Designing a nanobody against a Dyella general stress protein

The target is a general stress protein from Dyella with an FMN-binding split barrel domain.

Target sequence: MTPHQYLEQARAIVANCELCFVLTPNDGEVNARVVQHLKVDDDLSVQFMTSRKTRKIRELTRAGSLSLTFLDEPGRSYVTLGGDAMVSDDPAVKEALWRETLRLWFPEGPHHPDVVAVTCRPRWIELWSLRRGIAPEPKGLNSIRLVQGSHGWETTVTSPPDAGEVHLLEPADVAETPSD

Starting nanobody, numbered sequentially rather than by an antibody scheme: QVQLQESGGGTVQPGGSLKLSCSAAPELFRRLLSSGWFRQAPGQEREFVAGIISADGSTYYADSVKGRFTISRDNAMNAVYLQMNSVKAEDTAVYYCAALEPLDYDSPGGGIYYWGQGTQVTVSS

The two are predicted to dock like this:
């Protein structure tokens, strides 16, 4: 399967999901919450709308990045992607993305100053799917990873064959963890 | 299984009145952040009509229905109502009850949407 074909499969998995988790960096940790994605482009750029006053906006703005994960449980499939985060309050961008059902969240409509559009432009995409036969060796325990290269998307596998090696953390690596 | 039950649709003369109802099971109704009414005429996109916020009872209306329609919420009946007064031919549509169940504080823009099956309102002389 070519990188473009994998990209199409990832889009199809995402299309089966009503909601996604938005993961934001926070000082070496990851915070997560659910949003409804509103637009998914051919390159798997994902857009959603939210309130600028939320923790997720503070975190993704500081980091300049976010990740999204999509679980299609009936399809035994998932997609995770991450990359550059962009926040917009441009009225034209908000109008183009707006759905009237969002009035149940945002009763004043798309032009309220608290309403912002967020775009995740992926630098990497991971996918795995039993339904679609995307379960690379060994034994379907790896996922497919797409990464932006000099000539477009490139395919790799998240773990190479026979890469069962596990590196334990050094005691010094855990010494910075607060006791108890 | 239908999570929201609409009722009250029918035919009404221009200038007349009609009351739509939307009910939910008590456990679902308690979890709603907001609920409201949307409508869709043939060949048109579904449009917002009215909404109500569960926490404080604040109401919001589309410009086309302000002053004519009133949304209300009855916690004892686990229901939301749309009182339609001074109806016009342009109000003819299928009316859908909709409701939003939020997930957490950091989820604005996400959540679970519930829809009724729709009820026809026809304004004709």
């Amino acid at each position: 399967m070519t990188p473009h074909q994998y990209l199409e499969q990832a889009r199809a998995i995402v299309a089966n999901c009503e909601l996604c988790f938005v993961l934001t960096p926070n000082d070496g940790e990851v915070n997560a919450r659910v949003v409804q994605h509103l637009k998914v482009d051919d390159d798997l750029s994902v857009q959603f709308m939210t309130s600028r006053k939320t923790r997720k906006i503070r975190e993704l703005t500081r980091a300049g990045s976010l990740s999204l994960t999509f679980l299609d449980e009936p399809g035994r499939s998932y997609v995770t992607l991450g990359g550059d985060a962009m926040v917009s309050d441009d009225p034209a961008v908000k109008e183009a993305l707006w759905r009237e059902t969002l009035r149940l969240w945002f009763p004043e409509g798309p032009h309220h100053p608290d309403v912002v559009a967020v775009t995740c432009r992926p630098r990497w995409i991971e996918l795995w799917s039993l339904r679609r036969g995307i379960a690379p060796e060994p034994k379907g325990l790896n996922s497919i990873r797409l990464v932006q290269g000099s000539h477009g998307w490139e395919t790799t596998v998240t773990s190479p064959p026979d890469a069962g090696e596990v590196h334990l953390l050094e005691p010094a690596d855990v010494a910075e963890t607060p006791s108890d | 299984q239908v999570q929201l039950q609409e009722s009250g649709g029918g035919t009404v003369q221009p200038g007349g009145s009609l009351k739509l109802s939307c009910s939910a099971a008590p456990e679902l109704f308690r979890r709603l952040l907001s609920s409201g009414w949307f409508r869709q005429a043939p060949g048109q996109e579904r449009e917002f009509v009215a909404g109500i916020i569960s926490a404080d009872g604040s109401t919001y209306y589309a410009d086309s229905v302000k002053g004519r329609f009133t949304i209300s919420r009855d916690n004892a009946m686990n229901a939301v109502y749309l009182q339609m007064n001074s109806v016009k031919a342009e109000d003819t549509a299928v009316y859908y009850c909709a409701a939003l169940e939020p997930l957490d504080y950091d989820s604005p823009g996400g959540g679970i949407y519930y829809w009724g099956q729709g009820t026809q309102v026809t304004v004709s002389s």

All structures and binding effects here come from computation, not experiment.

Design 1 makes the CDR3 changes D104R and P108N. The binder's Asp104 grazes target Arg33, while Pro108 rests against target Ser51, Thr54, Trp105 and Phe106. Against the starting design, the variant loses on predicted affinity. Asn108 keeps a backbone hydrogen bond to target Thr50 but packs only on Thr54. Arg104 puts positive charge near target Arg55, and binder Asp106 loses contacts there, so repulsion may contribute.

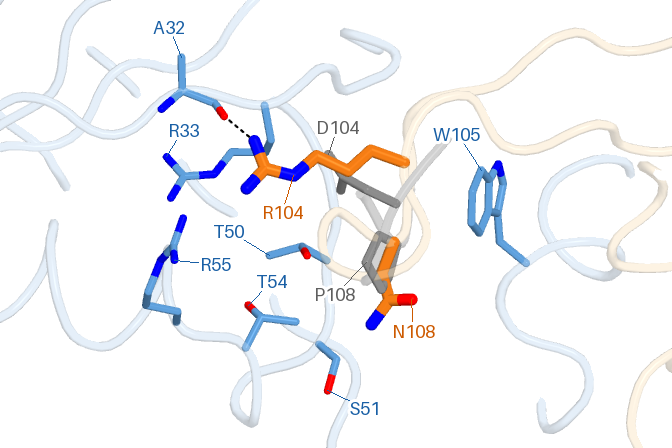
P108N and D104R near target Arg33, Thr50, Thr54 and Arg55, with old side chains gray, new ones orange and target residues blue. Each close-up shows one of several predicted models, with close polar atoms joined by dashes; the text counts only contacts that most of the models share.

Design 2 makes L103F and G110S in CDR3. The binder's Leu103 touches target Val34, and Gly110's backbone hydrogen-bonds to target Trp105. Adding these changes should make binding tighter, so this becomes the working design. Phe103 now covers target Leu19 as well as Val34, and Ser110 packs against target Val35 and Gln36, bonding to the latter's backbone. Either the wider hydrophobic contact or the new bond could outweigh polar contacts lost nearby.

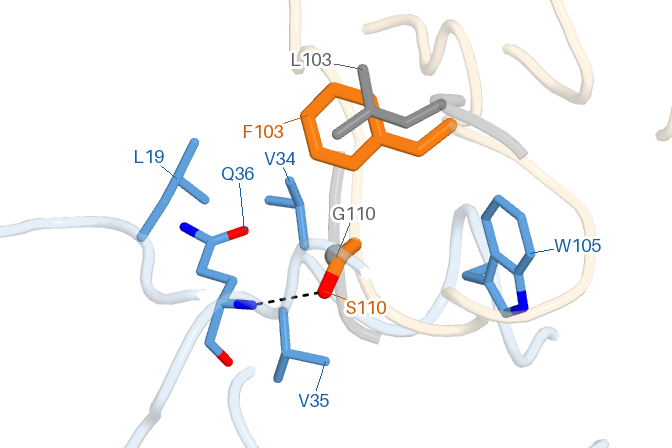
G110S and L103F near target Leu19, Val34, Val35 and Gln36.

Design 3 makes L100N and F103I in CDR3. The binder's Leu100 lies against target Leu104 and Trp105, and Phe103 against target Leu19 and Val34. With both in place, the binder is predicted to fall far short of the working design. No reliable binding pose emerges. Polar asparagine is probably a poor partner for a greasy patch, though losing the phenyl ring may also matter.

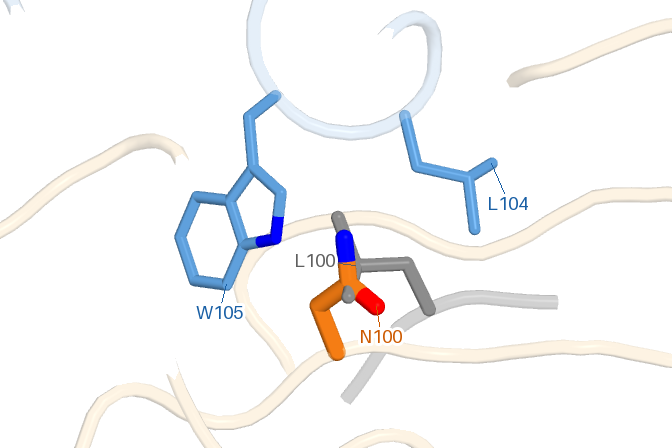
L100N beside target Leu104 and Trp105.

Design 4 makes L33W in CDR1 and L100M in CDR3. Both binder leucines touch target Trp105, and Leu100 also meets target Leu104. For this binder, the pair hinders predicted binding. The replacements reach the same partners, so the contacts do not explain the loss.

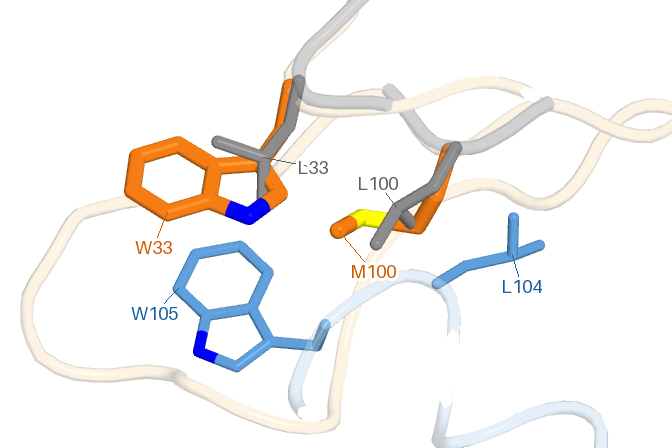
L100M and L33W beside target Leu104 and Trp105.

Design 5 makes I53E in CDR2 and G109R in CDR3. The binder's Ile53 brushes target Pro107, and Gly109 sits lightly against target Met49, Leu102, Trp105 and Phe106. The computed binding verdict is strongly unfavorable. The complex has no dependable pose, perhaps because a long, charged arginine suits glycine's hydrophobic surroundings poorly, although the glutamate may share responsibility.

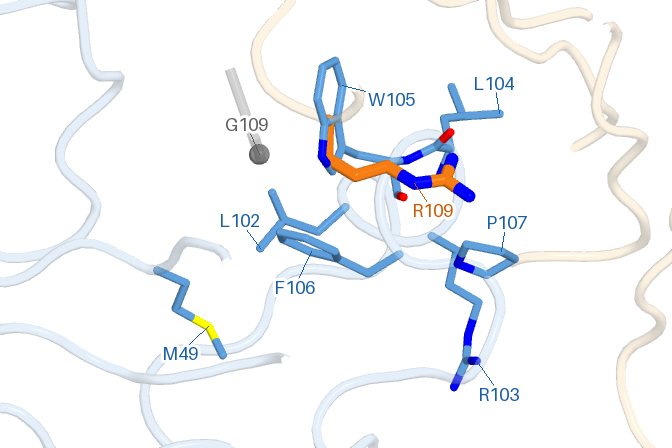
G109R, overlaid on the earlier design's pose, near target Met49, Leu102, Trp105 and Phe106.

Design 6 makes S107V in CDR3. The binder's Ser107 hydrogen-bonds to the backbone of target Val34. Against the working design, the variant loses heavily on predicted affinity. Valine packs on target Arg33 but has no hydroxyl to make that bond, and neighboring binder Asp106 loses its salt bridge to Arg33. This lone change suggests that the serine helps position the loop.

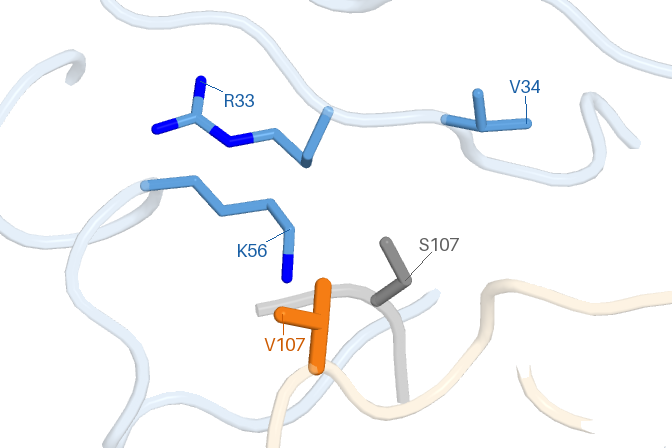
S107V near target Arg33, Val34 and Lys56.

Design 7 makes S35N in CDR1 and L100N in CDR3. The binder's Ser35 just reaches target Leu104, while Leu100 packs against Leu104 and Trp105. These changes should make binding much weaker. As in design 3, no trustworthy pose is found. The shared L100N points to a need for hydrophobic contact here, though it is never tested alone.

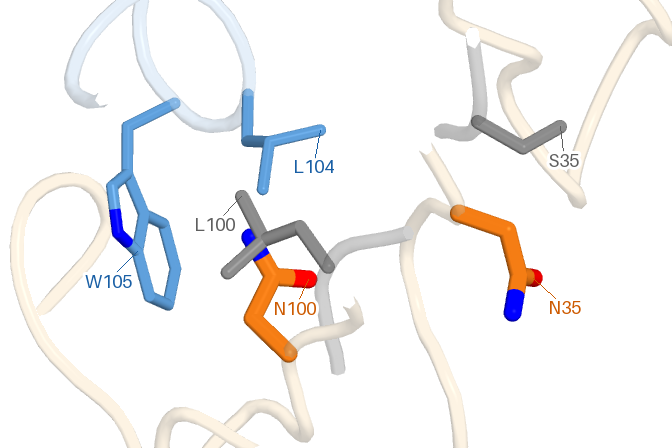
L100N and S35N beside target Leu104 and Trp105.

Design 8 makes I53R in CDR2 and Y105R in CDR3. The binder's Ile53 and Tyr105 only skim target Pro107 and Thr54, respectively. With both arginines in place, the binder is predicted to outperform the working design, and replaces it. Arg53 hydrogen-bonds to the backbone of target Trp105, which isoleucine's side chain cannot do, while Arg105 remains peripheral. That bond is a plausible cause, but the changes are not separated.

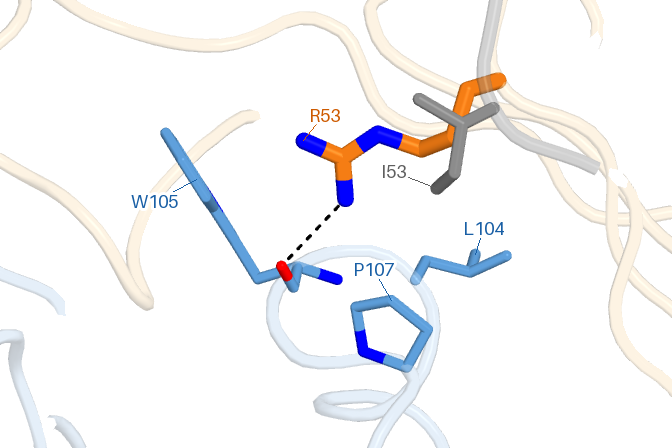
I53R near target Leu104, Trp105 and Pro107.

Design 9 makes D106Y and G109D in CDR3. The binder's Asp106 forms salt bridges with target Arg33 and Arg55 and hydrogen-bonds to the backbone at Arg55 and Lys56. Gly109 makes only glancing contacts, including target Trp105. The pair greatly hinders predicted binding. Tyr106 finds no lasting partner, and binder Ser107 and Pro108 lose their hydrogen bonds. Asp109 engages target Thr50 and Lys56, but apparently cannot replace an acid nestled in the basic patch.

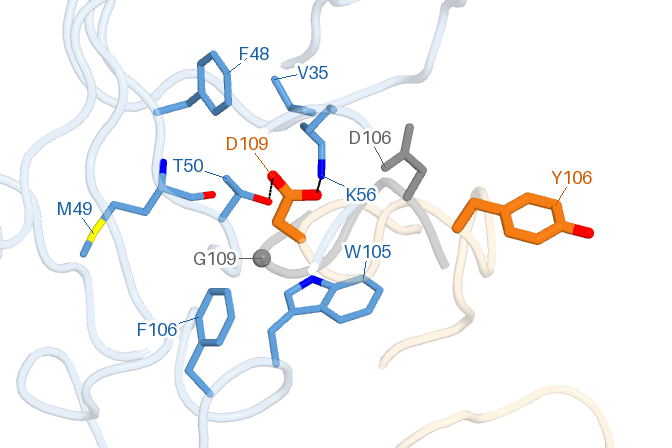
G109D and D106Y near target Thr50, Lys56 and Trp105.

Design 10 makes P108A in CDR3. The binder's Pro108 contacts target Ser51, Thr54, Trp105 and Phe106, and its backbone bonds to target Thr50. The computed verdict is favorable, and the working design takes on Ala108. Alanine keeps the Thr50 bond and Trp105 contact, while binder Tyr113 gains a hydrogen bond to the backbone of target Thr101. Packing is reduced, so the benefit may come from a small, less constrained residue letting the loop settle.

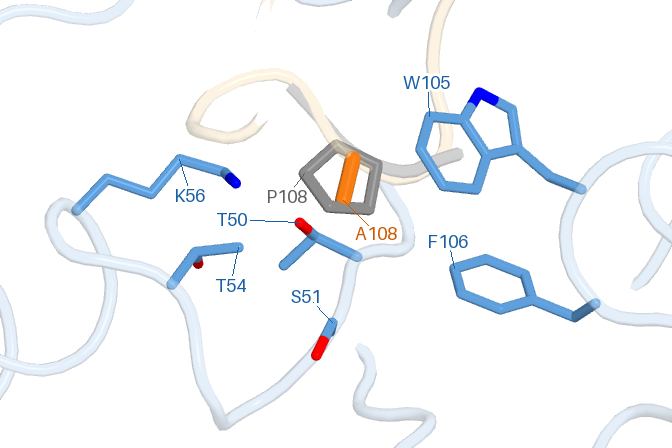
P108A near target Thr50, Ser51, Thr54, Trp105 and Phe106.

Design 11 makes Y60Q in CDR2 and P102V in CDR3. The binder's Tyr60 lies against target Arg103 and Pro107, while Pro102 hardly reaches target Trp105. Against the working design, the variant loses on predicted affinity. Val102 packs on Trp105, but Gln60 retains only Pro107. Losing the broad aromatic face, or proline's stiffening of the loop, may be the cost.

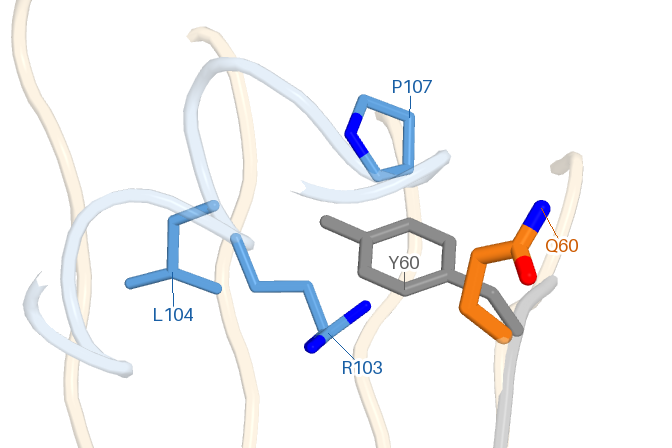
Y60Q near target Arg103, Leu104 and Pro107.

Design 12 makes S34R and G36Y in CDR1. The binder's Ser34 hydrogen-bonds to the backbone of target Leu104, a residue Gly36 only grazes. Adding these changes should weaken binding. Both new residues bond to that backbone, but the pose shifts, and binder Leu33 and Arg53 lose their hold on target Trp105. The added bulk probably displaces the binder.

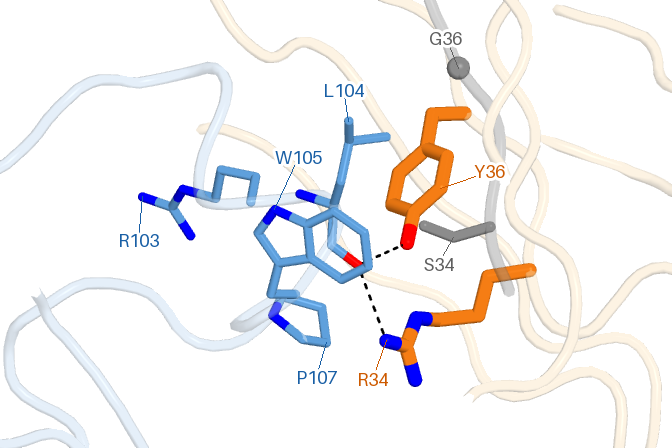
S34R and G36Y near target Leu104, Trp105 and Pro107.

Design 13 makes A98D and G109S in CDR3. The binder's Ala98 sits at the edge of target Leu104, and Gly109 skims target Met49, Leu102, Trp105 and Phe106. With these in place, the binder is expected to underperform the working design by a wide margin. No convincing pose forms. A charge beside leucine could be responsible, as could losing glycine's backbone freedom.

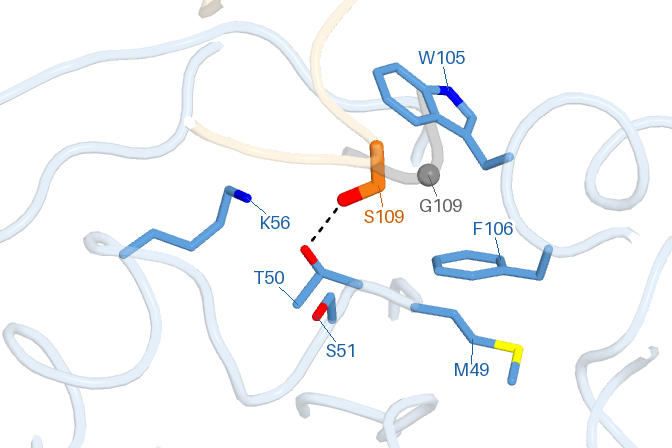
G109S near target Met49, Thr50, Trp105 and Phe106.

Design 14 makes A108I and G109Y in CDR3. The binder's Ala108 bonds through its backbone to target Thr50 and touches Trp105, while Gly109 has only light contacts. Together the changes hinder predicted binding. Tyr109 packs broadly, reaching target Phe106 and Val115, but the Thr50 bond disappears, as do hydrogen bonds from binder Ser110 and Tyr113. Extra packing seems not to repay the disturbance to the loop.

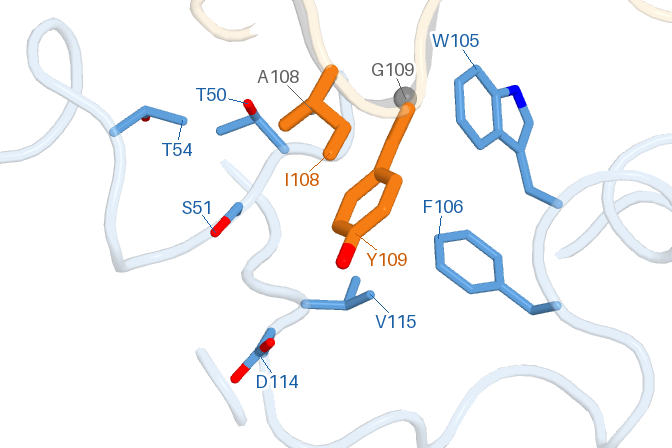
G109Y and A108I near target Thr50, Trp105, Phe106 and Val115.

Design 15 makes P102V and A108R in CDR3. The binder's Pro102 brushes target Trp105, while Ala108 packs against it and bonds to target Thr50. The computed verdict is strongly unfavorable. Val102 gains packing on Trp105 but Arg108 loses it, and binder Asp106 loses contacts with target Arg33 and Lys56. Design 11 suffers less with the same P102V, hinting that a large cation fits poorly beside this basic patch.

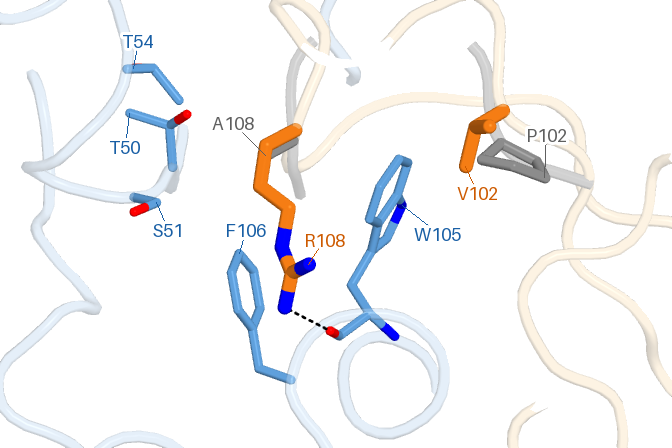
A108R and P102V near target Thr50, Thr54 and Trp105.

Design 16 makes S34I in CDR1 and Y113W in CDR3. The binder's Ser34 bonds to target Leu104's backbone, while Tyr113 bonds to target Thr101's backbone and packs on both residues. Against the working design, the variant loses badly on predicted affinity. Ile34 offers packing without the hydrogen bond, and Trp113 keeps its bond but packs on target Trp105 instead. Either could loosen the grip on this helix.

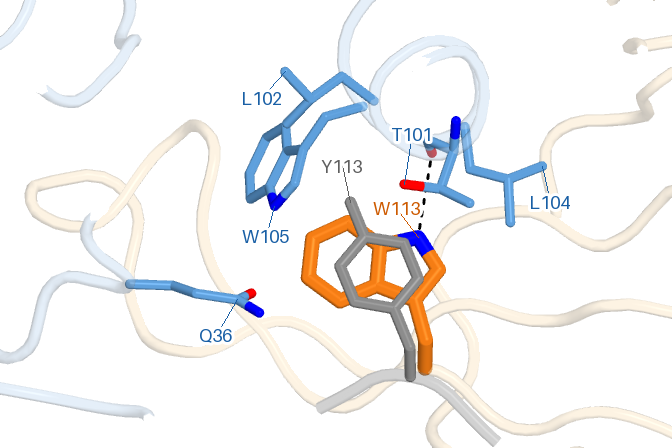
Y113W near target Thr101, Leu104 and Trp105.

Design 17 makes G36L in CDR1 and R53Y in CDR2. The binder's Gly36 lies just within reach of target Leu104, and Arg53 bonds to target Trp105's backbone. These changes should make binding much weaker. Tyr53 trades that bond for packing on target Pro107. Leu36 meets target Arg103 and Leu104, but binder Phe38 loses Leu104 and Tyr113 loses Thr101, suggesting crowding as in design 12.

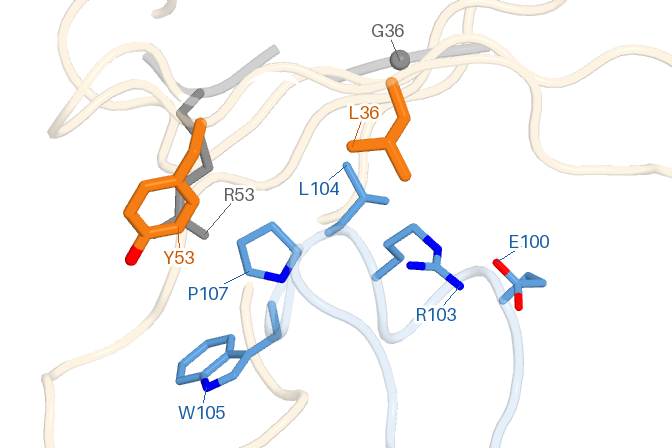
R53Y and G36L near target Arg103, Leu104, Trp105 and Pro107.

The best overall is design 10, carrying I53R, L103F, Y105R, P108A and G110S. It is predicted to bind far better than the starting nanobody, with a confidently modelled interface.

Final sequence: QVQLQESGGGTVQPGGSLKLSCSAAPELFRRLLSSGWFRQAPGQEREFVAGIRSADGSTYYADSVKGRFTISRDNAMNAVYLQMNSVKAEDTAVYYCAALEPFDRDSAGSGIYYWGQGTQVTVSS

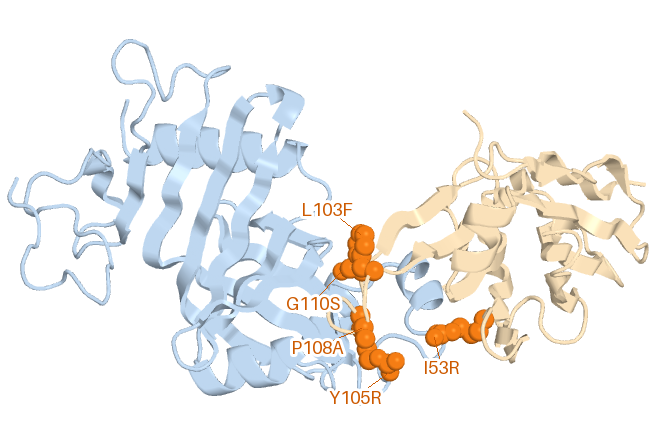
The final complex, with the target pale blue, the binder pale orange and side chains that differ from the start as orange spheres.

The predictions favor hydrophobic cover for the target helix bearing Thr101, Leu104 and Trp105, supplied by binder Leu33, Leu100, Tyr113 and framework Phe38 and Trp115. At its edge, binder Phe48 and Tyr60 meet target Arg103, and binder Ser34 and Arg53 offer hydrogen bonds to the backbone. In CDR3, they favor an acid at 106 facing target Arg33 and Arg55, a hydroxyl at 107 for the backbone of target Val34, and a small alanine at 108. Binder Phe103 over target Leu19 and Val34 and binder Ser110 beside target Gln36 are favored as a pair.

The clearest thing to avoid is trading the hydroxyl at binder position 107 for a hydrophobic group. On evidence from paired changes, the predictions also discourage removing the acid at 106, a polar residue at 100, bulk at 36 or 108, and replacing Gly109. Added packing seems a poor bargain here when it costs the existing hydrogen bonds and salt bridges.